The target is antitermination protein Q from Erwiniaceae.

Target sequence: MRDISMVLERWGAWAASGDTNIGYPRTAAGLSRLLPASRAGRPSCCDDDGMFINEAMIRLSKHDEYLCAIIEKYYIDGMTLRALEKVLGISYNTVSVRIQQGEAFIQGGLCALDIKLEMDRECQKENILPPKLKLVVS

Starting binder sequence: SYSEEERNRIRIRNRRFFDRYLEVFGIRTDKTDEEIDDLFFFIIDNGIINKYSILRYFYLFLNQ

Predicted starting complex, target first:
């Protein structure tokens, strides 16, 4: 099962990158994995994964621009829940719920389009649970 | 606040990114090279540098 939060963390790092060579996903990312960890940074994703998630974000923006903006601020801009509480004037718990709503929409969009991401093999939930019953209790 | 050389480098990069976007999604377009360059100048002149924002403008441009 895909962990959408891990996916969006990697996507956010990719999305926030600018002024870089628009490159081949298998070059810099693959070489970084082979290099010493002395340059530890946030994990990213390949351009293709970024483009697929961007498509889901376009759908989210059409559905609910407010949720889209919250996802952008949280995952791309790196704002904390506390910072979002202050900027948006809503409680910490409400911010958390809105992020979860946006995440669910994006995950649903990727699943509905049968989109498979290169990063999926690294963004799996720890446990494979029996059918949906136990996941919905959360 | 970009020099002419930097603006041209950014334009070339945006063109490569745009071409990959078209390829990934199998998009055909009748936009001319002039129209596409105008898009890249708009992106540059408005200080839009992150990949997510650039892709949103590609989408808007292609779906007008």
């Amino acid at each position: 099962m895909r962990d959408i939060s891990m996916v969006l963390e990697r996507w956010g790092a990719w999305a926030a990158s600018g002024d870089t060579n628009i490159g081949y996903p298998r070059t810099a990312a693959g070489l970084s994995r082979l290099l010493p960890a002395s340059r530890a940074g946030r994990p990213s994703c390949c351009d293709d994964d970024g483009m697929f998630i961007n498509e889901a974000m376009i759908r989210l923006s059409k559905h609910d621009e407010y949720l889209c903006a919250i996802i952008e601020k949280y995952y791309i801009d790196g704002m904390t829940l506390r910072a979002l509480e202050k900027v948006l004037g809503i409680s910490y718990n409400t911010v958390s719920v809105r992020i979860q709503q946006g995440e669910a929409f994006i995950q649903g969009g990727l699943c509905a389009l049968d989109i498979k991401l290169e990063m999926d093999r690294e963004c799996q939930k720890e446990n494979i649970l029996p059918p949906k019953l136990k996941l919905v209790v959360s | 606040s970009y020099s002419e050389e930097e603006r041209n480098r950014i334009r070339i990069r945006n063109r490569r990114f745009f071409d990959r976007y078209l390829e990934v999604f199998g998009i055909r377009t009748d936009k001319t090279d002039e129209e596409i360059d105008d898009l890249f100048f708009f992106i540059i002149d408005n200080g839009i540098i992150n990949k997510y924002s650039i892709l949103r403008y590609f989408y808007l441009f292609l779906n007008q």

The structures and binding effects described here were all predicted by computation, and experiments might show otherwise.

The first variant carried Y52G, and predicted affinity decreased sharply. Y52, in the binder's third helix, had rested against target W11, N54, M57, E72 and I76 and hydrogen-bonded to E72. Glycine only grazed target A15 and N54, and the binder shifted position. Removing the ring probably left a largely hydrophobic patch uncovered, and glycine may also have loosened the helix.

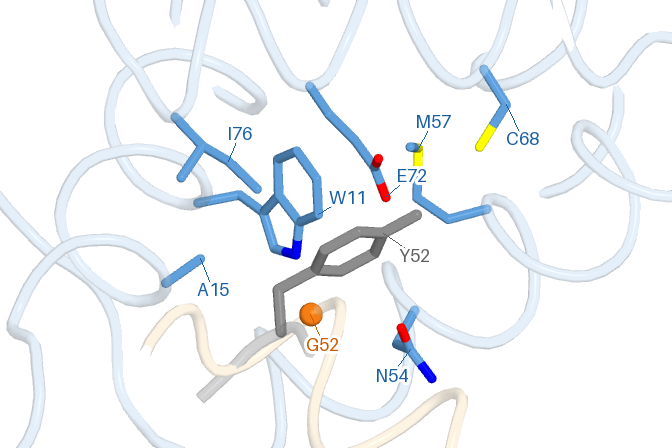
Binder mutation Y52G is shown with the old side chain in gray, the new residue in orange and target residues, including W11, N54, E72 and I76, in blue. Dashes in these pictures mark polar contacts in a single prediction; the description keeps to bonds found in a majority of the models.

Y52M, also made in the starting design, was expected to hurt binding severely. Methionine still reached target W11, E72 and I76, but the hydrogen bond disappeared, as did the salt bridges from binder K51 to target D47 and binder R56 to target E72. A flexible hydrophobic chain seemed a poor substitute for a flat ring with a polar tip.

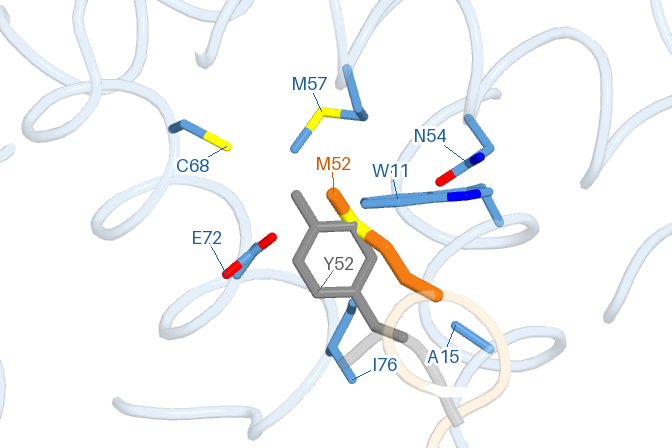
Binder mutation Y52M is shown among target residues including W11, M57, E72 and I76.

With R20M, in the binder's first helix, predicted affinity decreased. Arginine had formed a salt bridge with target D48 while lying against M51. Methionine kept the M51 contact and touched target D47, but offered no charge to these acidic residues, which probably explained the loss. The starting design remained the current lead.

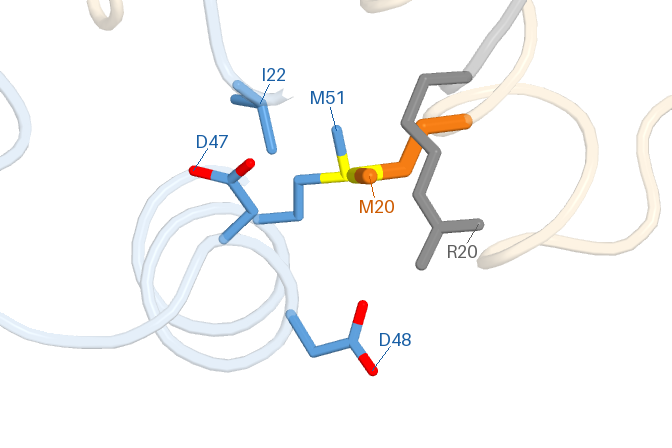
Binder mutation R20M is shown beside target I22, D47, D48 and M51.

R13Q, earlier in the same helix, increased predicted affinity. Arginine had donated a hydrogen bond to the backbone of target D19, whereas glutamine made no lasting contact with the target, so the contacts did not explain the gain. This variant became the current lead.

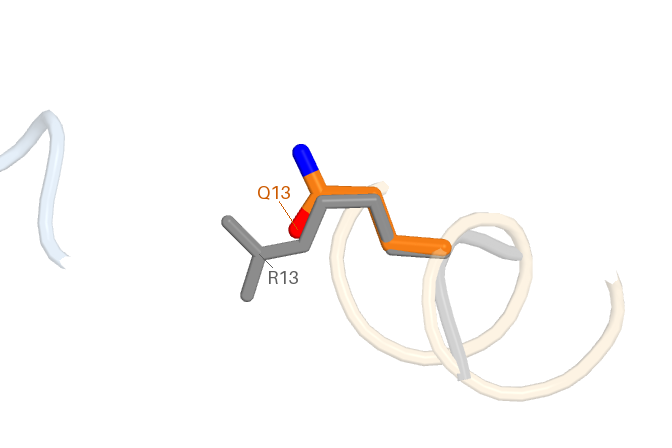
Binder mutation R13Q is shown with the previous binder overlaid on the new pose and no target residue near enough to draw.

The next variant introduced K51R into the third helix, and predicted affinity decreased relative to the current lead. Both residues contacted target W14, made a backbone hydrogen bond with A15 and paired with D47. Arginine exchanged contacts with target G18 and D19 for a hydrogen bond to S17. Its bulkier tip may have fitted less comfortably beside this target loop, and lysine was retained.

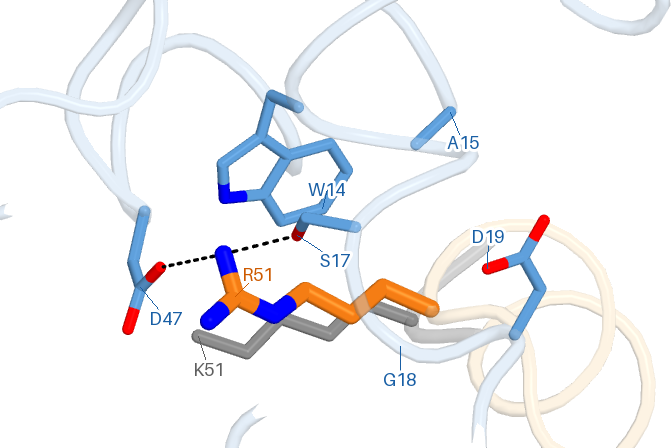
Binder mutation K51R is shown with target W14, A15, S17, G18, D19 and D47.

G47D, in a binder loop, left predicted affinity essentially unchanged. Neither glycine nor aspartate engaged the target consistently, so the added charge apparently had little to act on. The mutation was not kept.

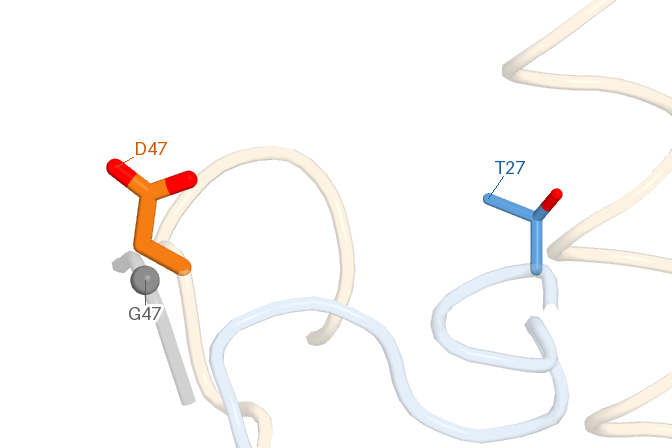
Binder mutation G47D is shown with target T27.

Predicted affinity decreased with Y52R. Arginine preserved contacts with target W11, A15 and I76, hydrogen-bonded to N54 and formed a salt bridge with E72. However, it no longer touched target M57, binder R56 lost its own bridge to E72, and binder K51 lost its backbone bond to target A15. The new charge pair seemed to come at the expense of neighboring interactions, and tyrosine stayed.

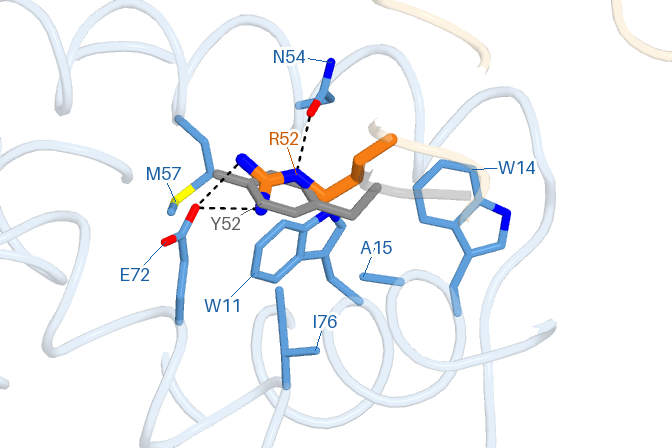
Binder mutation Y52R is shown among target residues including W11, N54, E72 and I76.

The double mutation N50A/L55I was expected to help binding. Binder position 50, in a loop, still touched target A16, and position 55, in the third helix, still lay against target M51 and N54. Elsewhere, binder Q13 reached target D19, while binder Y52 lost contact with target N54 and M57. These rearrangements gave no clear explanation, and neither mutation could be credited alone. Both joined R13Q in the current lead.

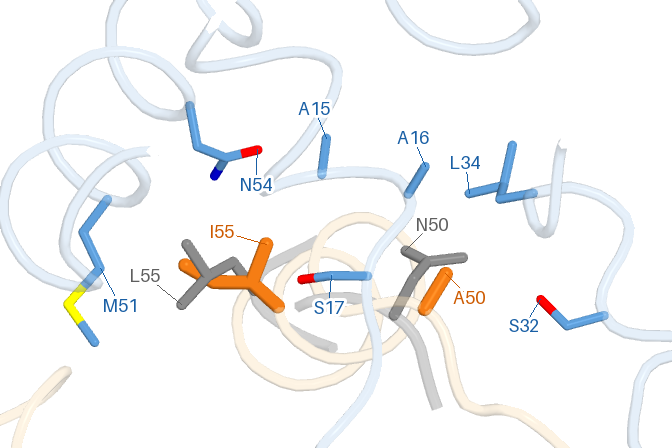
Binder mutations N50A/L55I are shown with target residues including A16, M51 and N54.

Y21H/R56V produced a large decrease in predicted affinity. In the first helix, histidine touched target M51 as tyrosine had, while in the third, position 56 had no stable target contact before or after. The contacts therefore left the loss unexplained. A more polar ring beside methionine, the removal of a positive charge or valine's low helix propensity could each have contributed. The pair was discarded.

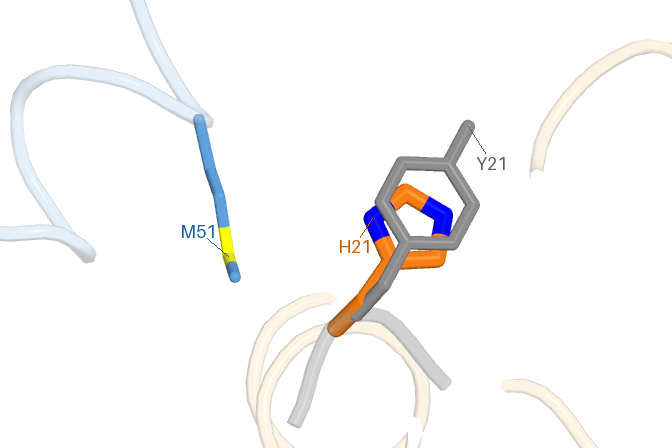
Binder mutation Y21H is shown beside target M51.

When R20P/Y59W was introduced, predicted affinity decreased steeply. Proline gave up the salt bridge to target D48 and the contact with M51. Tryptophan, in the third helix, stayed against target I58 and reached M51, but hydrogen-bonded to E55 instead of K62. The binder also moved, separating its F17 from target W14 and its V24 from target M51. Proline plausibly distorted the first helix, although its effect could not be separated from that of tryptophan. Neither was retained.

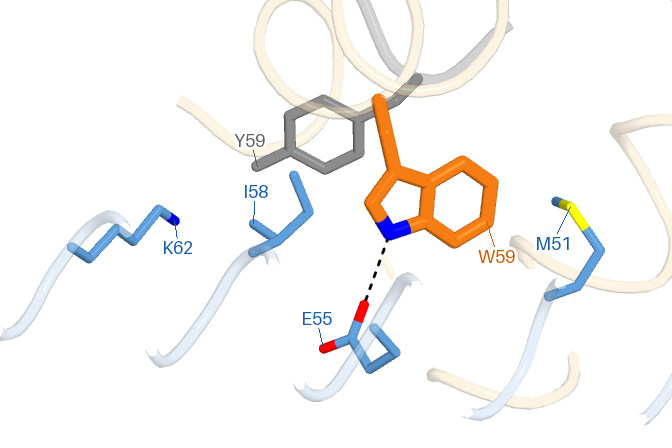
Binder mutation Y59W is shown with target M51, E55, I58 and K62.

F25L, in the first helix, increased predicted affinity. Phenylalanine had contacted target M51, F52 and E55. Leucine kept the contacts with F52 and E55, and neighboring binder V24 now reached target D48. The smaller hydrophobic side chain may have let the two helices settle together more easily. The mutation was carried into the current lead.

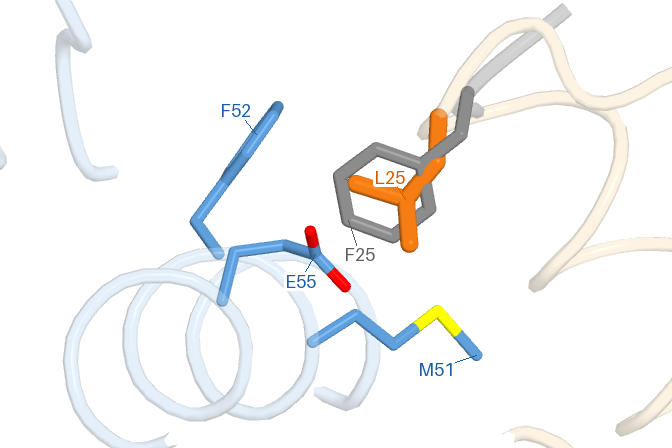
Binder mutation F25L is shown against target M51, F52 and E55.

E6H/I55L made no appreciable difference to predicted affinity. In the first helix, glutamate had only brushed target G23, whereas histidine lay against target I22 and hydrogen-bonded to its backbone. Leucine at binder position 55 met target W14, M51 and N54, just as isoleucine did in the current lead. The extra contacts thus brought no net benefit, and the pair was set aside.

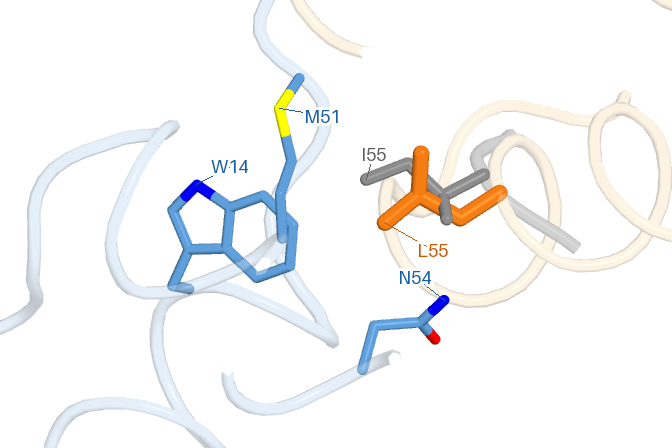
Binder mutation I55L is shown with target W14, M51 and N54.

G47Q/Y52F was expected to hurt binding. Binder position 47 remained without a steady partner. The new phenylalanine preserved tyrosine's contacts with target W11, A15, E72 and I76 but, lacking the hydroxyl, lost the hydrogen bond to E72. That loss was the likelier cause, though the paired change prevented a firm assignment. The current lead stood.

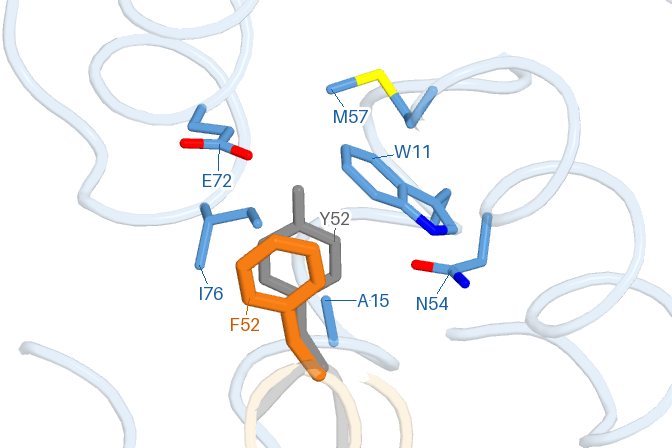
Binder mutation Y52F is shown among target residues including W11, A15, E72 and I76.

With I10F/K51N, predicted affinity stayed about level. In the first helix, phenylalanine rested against target I22 and Y24, where isoleucine had only skimmed I22. Asparagine lost lysine's salt bridge to target D47 but added hydrogen bonds to the backbone of W14 and S17. Gains and losses may have cancelled, and neither mutation was adopted.

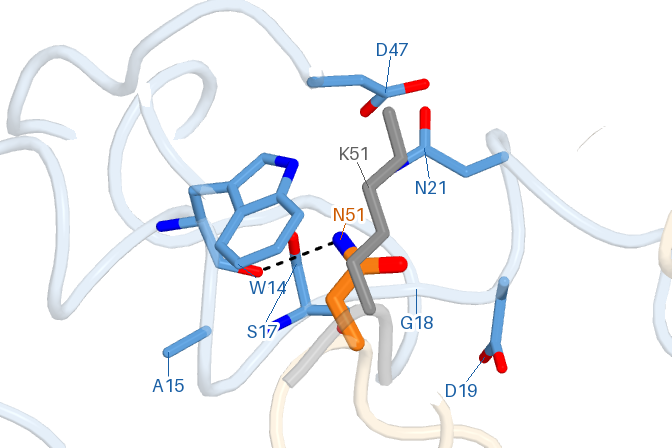
Binder mutation K51N is shown with target residues including W14, A15, S17 and D47.

The variant F40L/I55L increased predicted affinity and became the current lead. Position 40, in the binder's second helix, had no persistent target contact with either side chain, and position 55 kept its contacts with target W14, M51 and N54. Because I55L had brought no gain alongside E6H, F40L may have helped through the binder's own packing, but it was never tested alone.

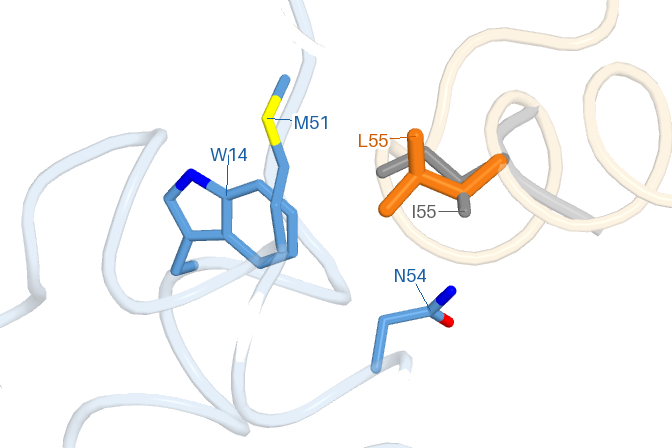
Binder mutation I55L is shown beside target W14, M51 and N54.

L25I left predicted affinity much as it was. Leucine in the current lead touched only target F52, while isoleucine also reached M51 and E55, and binder Y21 gained a hydrogen bond to target E55. Either medium-sized aliphatic residue appeared adequate here, and leucine was kept.

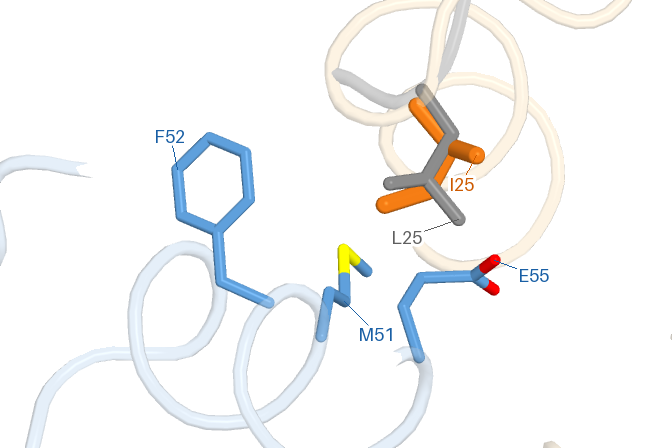
Binder mutation L25I is shown against target M51, F52 and E55.

The best design overall carried R13Q/F25L/F40L/N50A, with position 55 returned to leucine. Its predicted affinity was far higher than that of the starting design, and its interface was modelled with confidence.

Final binder sequence: SYSEEERNRIRIQNRRFFDRYLEVLGIRTDKTDEEIDDLLFFIIDNGIIAKYSILRYFYLFLNQ

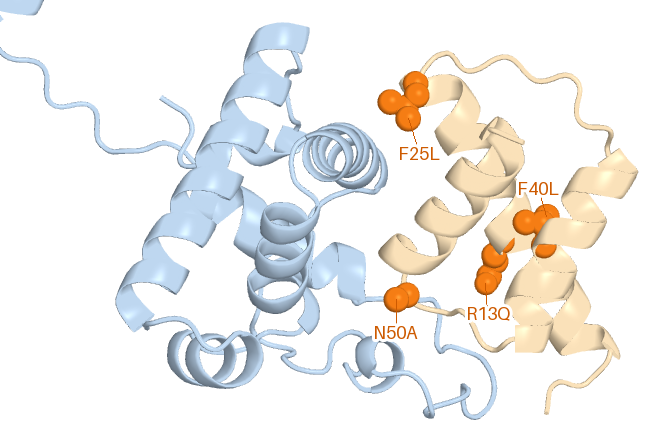
The final complex is shown with the target in pale blue, the binder in pale orange and the side chains that differ from the start as orange spheres.

Taken together, the predictions favored a binder that covered the target's hydrophobic surface with two helices and supplied polar partners for the nearby charges. The clearest preference was for tyrosine at binder position 52, with its ring against target W11 and I76 and its hydroxyl bonded to E72. Binder F17, Y21, V24 and L55 covered the region around target W14 and M51, while leucine or isoleucine at binder position 25 suited target F52. Binder R20, K51 and R56 paired with target D48, D47 and E72, respectively, although asparagine at 51 was tolerated alongside I10F. Binder A50 touched target A16, and binder Y59 lay against target I58 and hydrogen-bonded to K62.

The predictions disfavored replacing binder Y52, removing the positive charge at position 20 or enlarging K51 to arginine. Proline in the first helix and the Y21H/R56V combination also looked best avoided, though that evidence came only from paired mutations. Added contacts with target I22 and its neighbors brought no net predicted gain in the variants that combined them with other interface mutations.